Reading the interface between a minibinder and an ArsR family regulator

An arginine at the head of a leucine-rich helix is the landmark of this site on an ArsR family transcriptional regulator from Alphaproteobacteria. Facing it is a 74-residue minibinder with two helices.

Target sequence: MRLDTPAQTLDLQAKLFRGLADPSRLAILTALCRGPLHVGAVVAATRLSQSNVSNHLRCLSECGLVRAEPRGRFVYYRLGDARVGELLQLALDLLGGVADGIAACDRYGAETAKPCI

Starting binder: SDFLKGPSLAQLKDMRAKAERFLILLDEFLEAVKKRGPSGEEYEDFYSSYVFARSGMEDLLAAIKEAIREKENQ

Here is the predicted structure of the unmutated complex.
Amino acid sequence: MRLDTPAQTLDLQAKLFRGLADPSRLAILTALCRGPLHVGAVVAATRLSQSNVSNHLRCLSECGLVRAEPRGRFVYYRLGDARVGELLQLALDLLGGVADGIAACDRYGAETAKPCI
Amino acid sequence: SDFLKGPSLAQLKDMRAKAERFLILLDEFLEAVKKRGPSGEEYEDFYSSYVFARSGMEDLLAAIKEAIREKENQ
């Protein structure tokens, strides 16, 4: 069986990213890839509401995806495991490869596959 | 699959290595989440996401391997 339709390509993309991606969770994890941030900085970087960010950071901390680090009167969060950053980078790299294949096919617009978070 | 006809053999082999690495890290990550002991509802939400991600990457890896075989047989 061949996967040769636009719908099949989109389905494959959805499978790859549905498993990693609550969009808010992904945005928060991506913001933390650059280094530890307190809640206000995460809010600024993600443009999510403070309540949304706080709830996600709590849940991510319970699962070990982020780690809270008290620094004086502030709490900073960082990625809890280096593998989280590596998983994110591998997914972005693979998405880039898929987008290159789509662009060569000329059935899709490749501009929507920017490697940017 | 048509989207795998564009990449070169070298690009396909690089994609294979990344897909294989992704699967290894994803399984290690699941074990790390289990060790933390999140709530039943939160764990089920994570586990559902893990299953979809793993299945999608397994399908992609299989397609990459077939595309490699096809290019190597030319």
């Amino acid at each position: 069986m061949r996967l040769d339709t636009p719908a099949q390509t989109l389905d494959l993309q959805a499978k790859l990213f549905r498993g990693l991606a609550d969009p808010s969770r992904l945005a928060i994890l991506t913001a933390l890839c650059r280094g530890p941030l307190h809640v206000g900085a995460v809010v600024a970087a993600t443009r999510l509401s403070q309540s949304n960010v706080s709830n996600h950071l709590r849940c991510l901390s319970e699962c070990g995806l982020v780690r809270a680090e008290p620094r004086g009167r502030f709490v900073y969060y960082r990625l809890g495991d280096a593998r989280v950053g590596e998983l994110l980078q591998l997914a972005l790299d693979l998405l880039g490869g898929v987008a290159d294949g789509i662009a060569a096919c000329d059935r899709y617009g490749a501009e929507t596959a920017k490697p940017c978070i | 699959s048509d989207f795998l006809k564009g990449p070169s053999l070298a690009q396909l082999k690089d994609m294979r290595a990344k897909a294989e690495r992704f699967l290894i890290l994803l399984d290690e990550f699941l074990e790390a989440v289990k060790k933390r002991g999140p709530s039943g509802e939160e764990y089920e939400d994570f586990y559902s996401s893990y299953v979809f991600a793993r299945s999608g990457m397994e399908d992609l890896l299989a397609a990459i391997k077939e595309a490699i075989r096809e290019k190597e047989n030319q």

Every structure here is predicted, and every outcome is computed from those structures rather than measured. Each round mutates the incumbent, the best binder so far, and is judged against it.

Problem 1. What do M15L in the first helix and S49L in the second do to the starting design?

Solution. The modelled interaction gets weaker. Binder M15 rests on target L94 and G97, and S49 on target G19. Leucine may fit either spot poorly, but the variant cannot be placed reliably, and neither mutation is isolated.

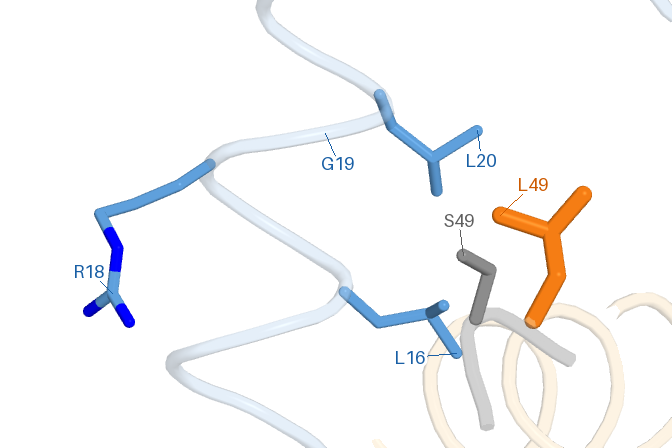
S49L is shown near target L16, R18, G19 and L20, with the old side chain gray, the new one orange and target residues blue. Each close-up shows one of several predicted models, with close polar atoms joined by dashes; the text goes by what most predictions agree on, which may be fewer bonds.

Problem 2. How does the binder fare with L25Q and D59W?

Solution. The pair weakens the modelled interaction. L25 lies against target R83, E86 and L87, whereas D59 only grazes target L12. Polar glutamine may suit that packing role badly, though the bulky tryptophan could also be responsible.

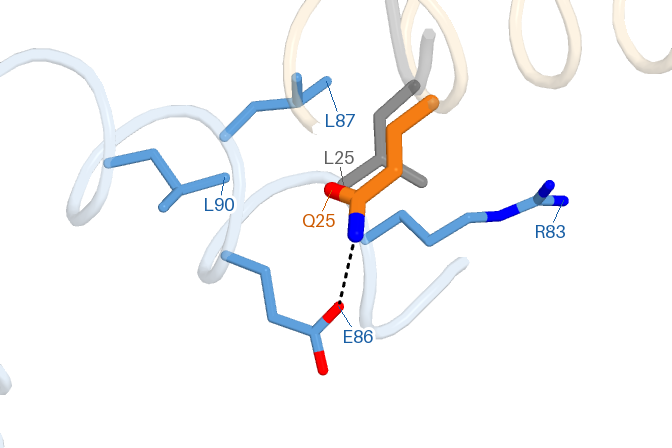
L25Q is shown with target R83, E86, L87 and L90.

Problem 3. What follows from R21A and R36M, both in the first helix?

Solution. A weaker modelled interaction follows. R21 forms a salt bridge with target E86 and leans on L90, while R36 meets target G64. Alanine cannot keep the bridge, which is one plausible cost.

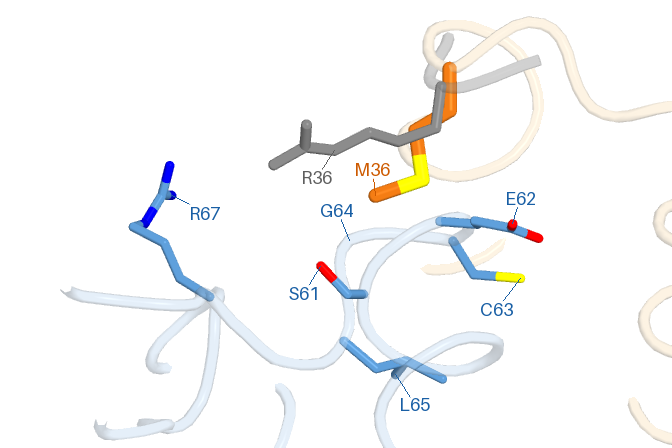
R36M appears beside target S61 through L65 and R67.

Problem 4. Does L60A in the second helix make a difference?

Solution. Yes, the modelled interaction weakens. L60 has no consistent target contact in the starting design, so contacts do not explain the result.

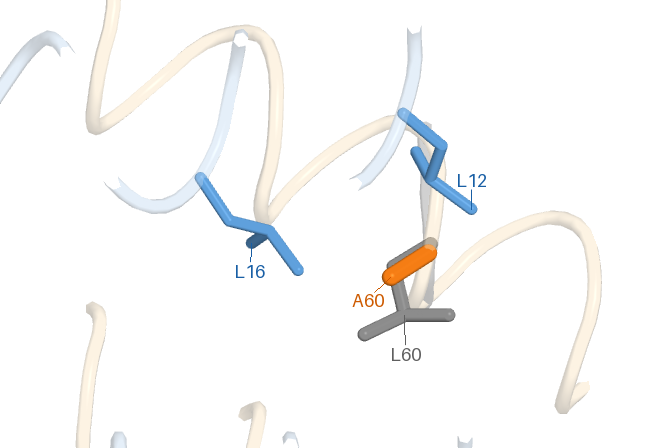
L60A is drawn with target L12 and L16.

Problem 5. What does the charge reversal E28K do?

Solution. It makes the modelled interaction weaker. E28, in the first helix, forms a salt bridge with target R83, and lysine presumably turns that attraction into repulsion.

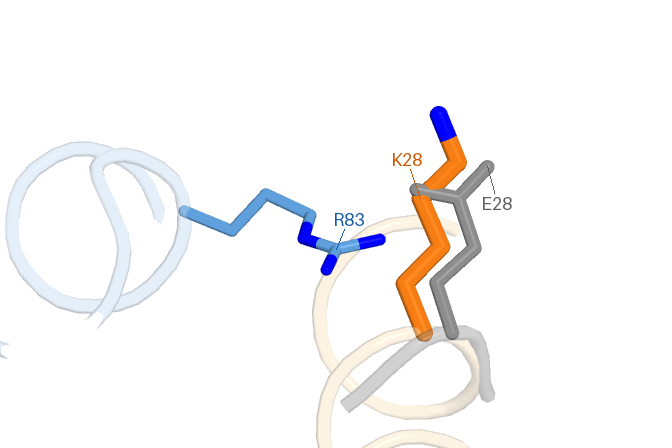
E28K is shown beside target R83.

Problem 6. How does R36W compare with the incumbent?

Solution. Its modelled interaction is weaker. R36 sits against target G64 and near the like-charged R67. Tryptophan removes that repulsion, but its rigid ring may fit the target loop poorly.

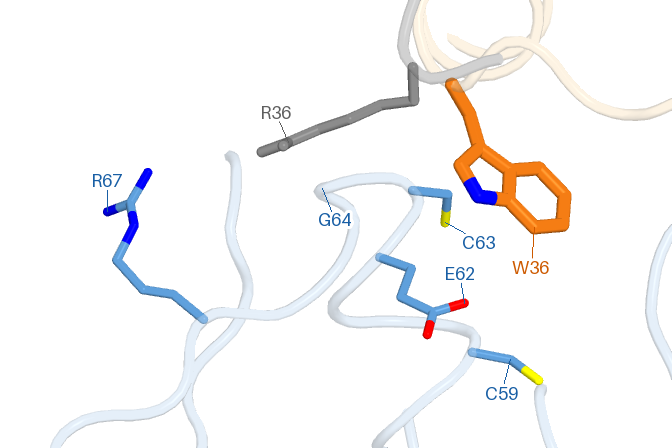
R36W appears with target C59, E62, C63, G64 and R67.

Problem 7. What is the effect of F22S, midway along the first helix?

Solution. The modelled interaction loses strength. F22 nestles among target L20, L87 and L90, and a small, polar serine probably leaves these leucines poorly covered.

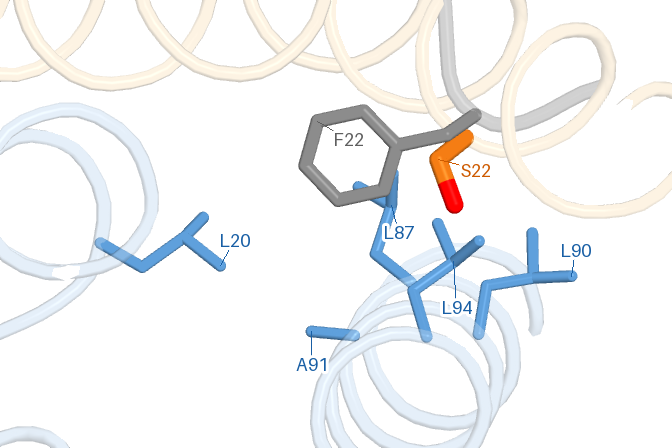
F22S is drawn with target L20, L87, L90, A91 and L94.

Problem 8. What happens with E42A, early in the second helix?

Solution. The modelled interaction gets much stronger, and this variant replaces the start as incumbent. E42 touches target C59 but holds a negative charge near target E62, whereas A42 fits against both. Binder S39 now hydrogen-bonds to target E62, and binder R36 to its backbone, although binder E28 and S49 lose their packing on target R83 and G19, respectively. Removing the repulsion probably lets this end of the binder settle.

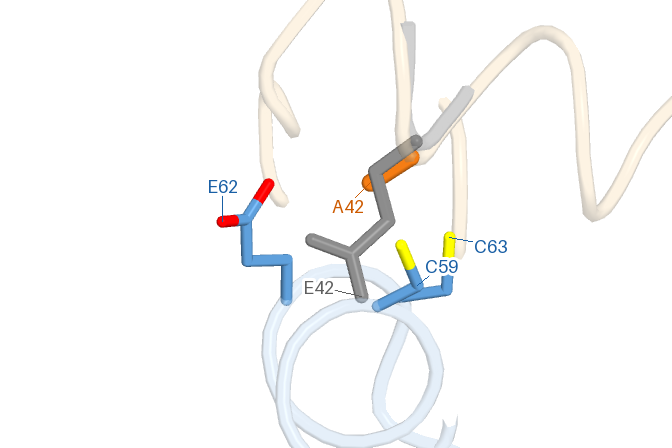
E42A is shown with target C59, E62 and C63.

Problem 9. With A42 carried forward, what do D2E and L25M do?

Solution. They leave the modelled interaction much weaker. D2, in the opening loop, has no regular partner, while L25 contacts target R83, E86 and L87. Methionine may fit there less well than branched leucine, but the paired mutations leave this uncertain.

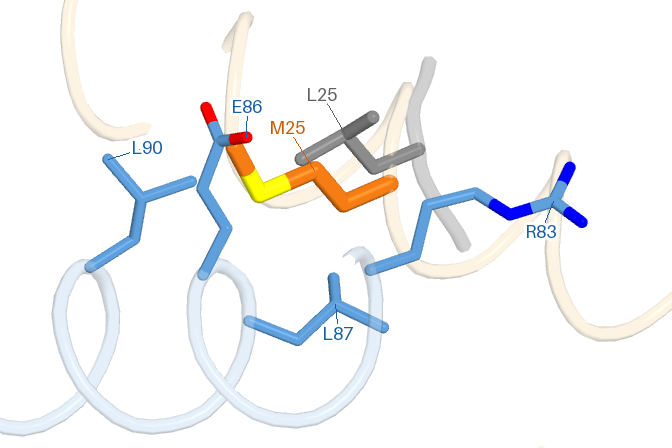
L25M appears beside target R83, E86, L87 and L90.

Problem 10. How do M15L and F29A affect the design?

Solution. The modelled interaction weakens sharply. In the incumbent, M15 touches target L94, G97 and V98, and F29 covers target L65, D81, R83 and V84. Both replacements have less reach, so either could leave a gap.

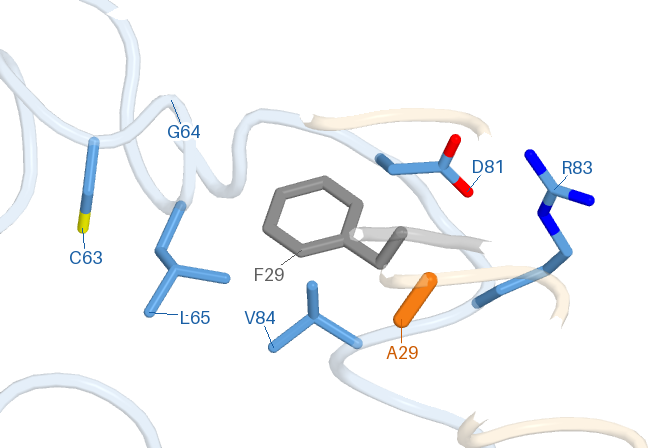
F29A is drawn with target C63, G64, L65, D81, R83 and V84.

Problem 11. What comes of combining F3M with M57R?

Solution. The result is a far weaker modelled interaction. F3, in the opening loop, contacts target T9 and I102, and M57, in the second helix, contacts target L16 and L94. A charge among those leucines is probably costly, though losing the aromatic ring may contribute.

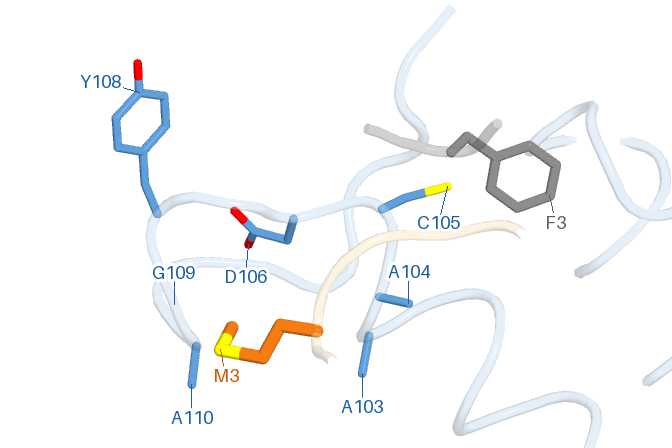
F3M is shown near target A103 through D106 and Y108 through A110.

Problem 12. Where do R36T and I64S leave the design?

Solution. Its modelled interaction becomes much weaker. R36 hydrogen-bonds to the backbone of target S61 and E62, which threonine is probably too short to reach. I64 has no lasting target contact but might support the binder's own fold.

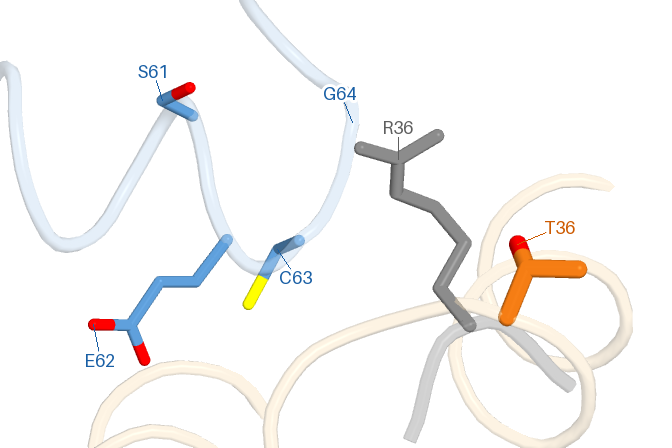
R36T appears with target S61, E62, C63 and G64.

Problem 13. Does Y43F in the second helix make a difference?

Solution. The modelled interaction stays about the same, and the incumbent stands. Either ring merely brushes target C63, so the hydroxyl seems dispensable.

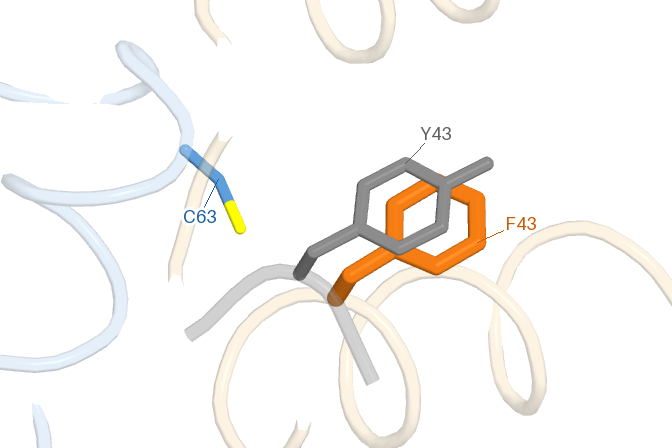
Y43F is drawn beside target C63.

Problem 14. What does M15V do?

Solution. It greatly weakens the modelled interaction. M15 reaches target L94, G97 and V98. Valine is shorter and, being beta-branched, less at home in a helix, and either property could explain why no dependable complex is predicted.

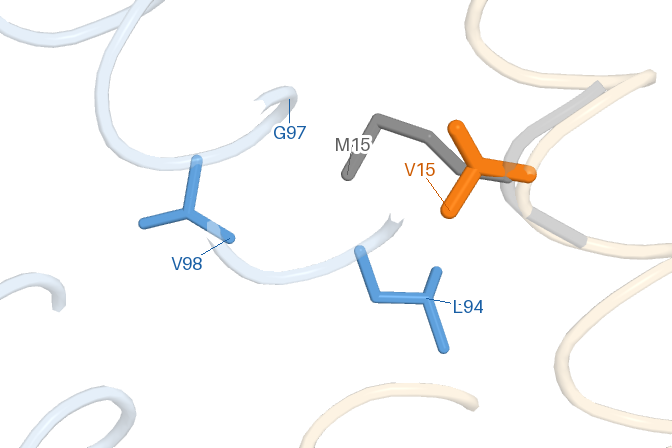
M15V is shown with target L94, G97 and V98.

Problem 15. How do D59E and E66F, both in the second helix, fare?

Solution. The modelled interaction holds roughly level, and neither is kept. E59 preserves the salt bridge from D59 to target K15 but gives up packing against target L12. Neither residue at position 66 engages the target consistently.

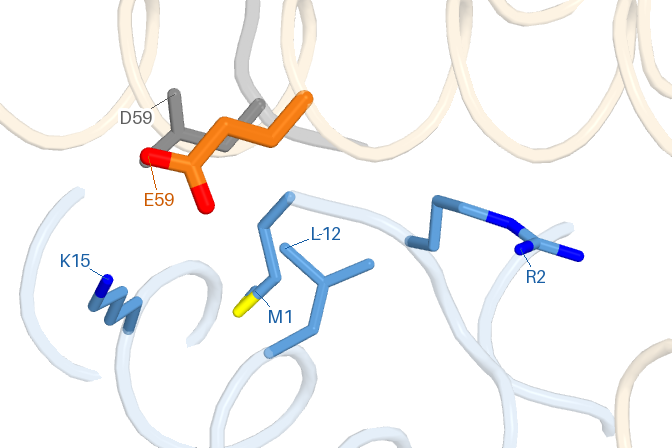
D59E appears with target M1, R2, L12 and K15.

Problem 16. What is the effect of R36K?

Solution. The modelled interaction gets far weaker. Lysine keeps neither the hydrogen bonds to the backbone of target S61 and E62 nor the contact with G64. The binder shifts, and its F3, F22 and V33 lose target T9, L20 and C63, respectively. Arginine's reach and forked hydrogen-bonding tip appear to matter beyond its charge.

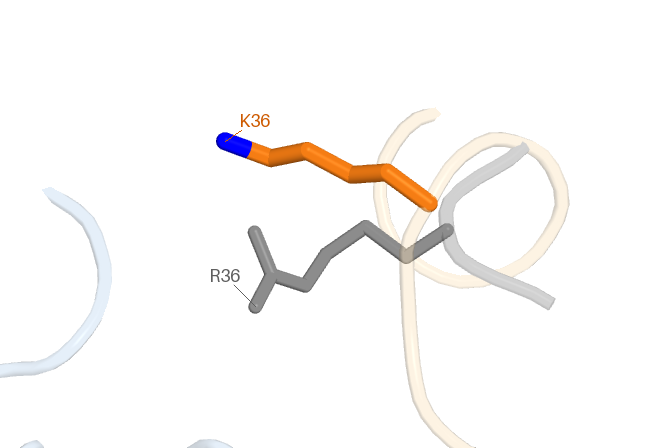
R36K is shown in close-up.

Problem 17. What happens with D2V and F22I?

Solution. Little changes in the strength of the modelled interaction, so the incumbent remains. V2 gains a backbone hydrogen bond with target L3 and touches D4 and C105, while I22 keeps target L87 and L90 but loses L20. Among other shifts, binder E28 gains a salt bridge to target R83 as binder K18 loses one to target D93. Gains and losses may cancel.

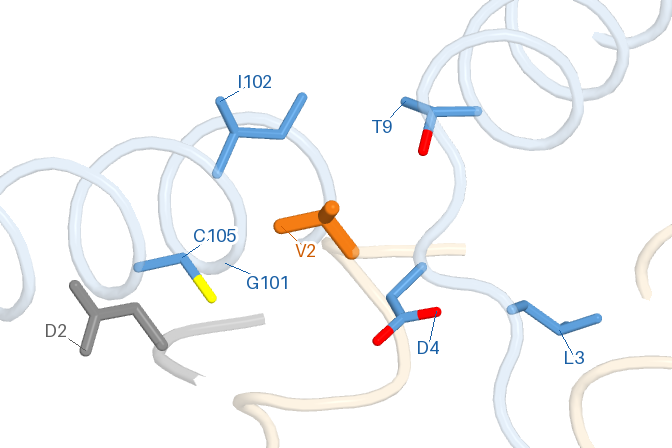
D2V is drawn with target L3, D4, T9, G101, I102 and C105.

Problem 18. How does the binder fare with F29L and Y43F?

Solution. The modelled interaction grows stronger, and both mutations join A42 in the new incumbent. L29 retains target L65, D81 and V84 and exchanges R83 for L87, while F43 still only skims target C63. Some contacts go, including the bond from binder R36 to the target E62 backbone. Since Y43F alone is neutral in round 13, F29L probably supplies the gain, perhaps by fitting the nonpolar patch better.

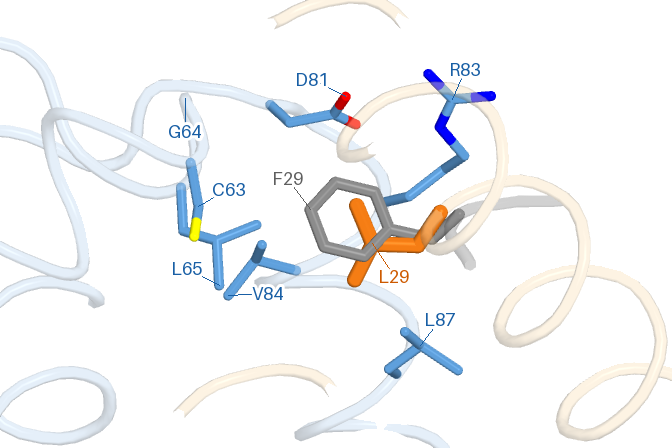
F29L appears with target C63, G64, L65, D81, R83, V84 and L87.

Problem 19. What do K5M and M15F do?

Solution. They leave the modelled interaction essentially unchanged and are not carried forward. Loop position 5 has no stable partner before or after. F15 keeps target L94 and adds G97, suggesting that a large ring can stand in for methionine. Elsewhere, binder A63 picks up target L3, and binder L29 loses target L87.

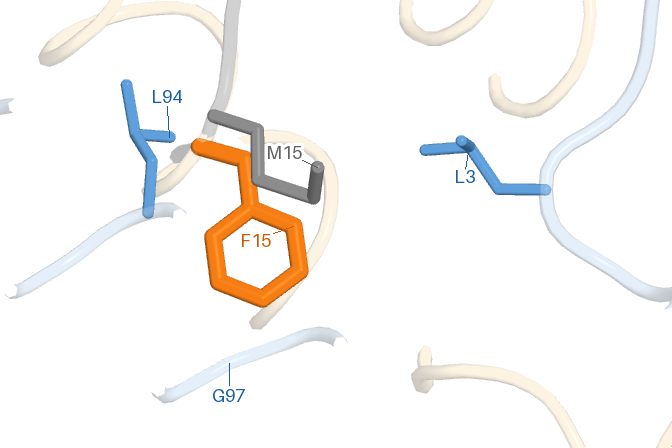
M15F is shown with target L3, L94 and G97.

The best design overall comes from round 18. It carries E42A, F29L and Y43F, and its confidently modelled interaction is much stronger than that of the start.

Final binder: SDFLKGPSLAQLKDMRAKAERFLILLDELLEAVKKRGPSGEAFEDFYSSYVFARSGMEDLLAAIKEAIREKENQ

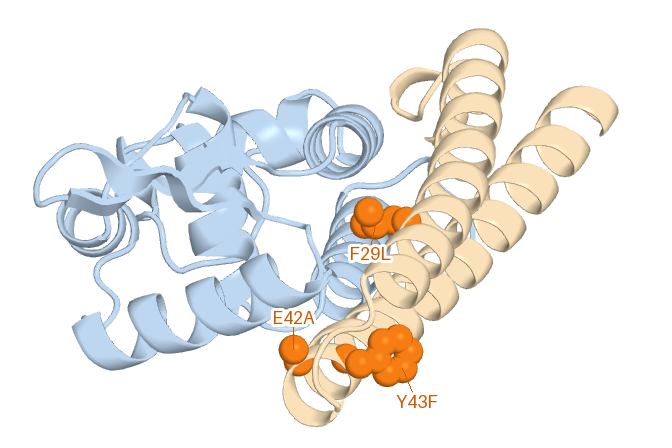
The whole final complex shows the target in pale blue and the binder in pale orange, with the side chains changed by F29L, E42A and Y43F as orange spheres.

The predictions favor a nonpolar stripe at binder positions 15, 22, 25 and 29, laid along target L94, L90, L87, V84 and L65. Position 15 suits methionine and appears to tolerate phenylalanine, 22 takes phenylalanine or possibly isoleucine, and 25 and 29 do best with leucine among the variants tried. Binder M57 and L60 add cover over target L94, while binder K18, R21 and E28 line the stripe with salt bridges to target D93, E86 and R83, respectively.

Around target S61 and E62, the predictions favor a small, uncharged side chain at binder position 42, hydrogen bonds from S39, and arginine at 36 to reach the target backbone. They disfavor a like charge facing target E62 or R83, valine at binder position 15, serine at 22, alanine at 60, and replacing R36 even with lysine.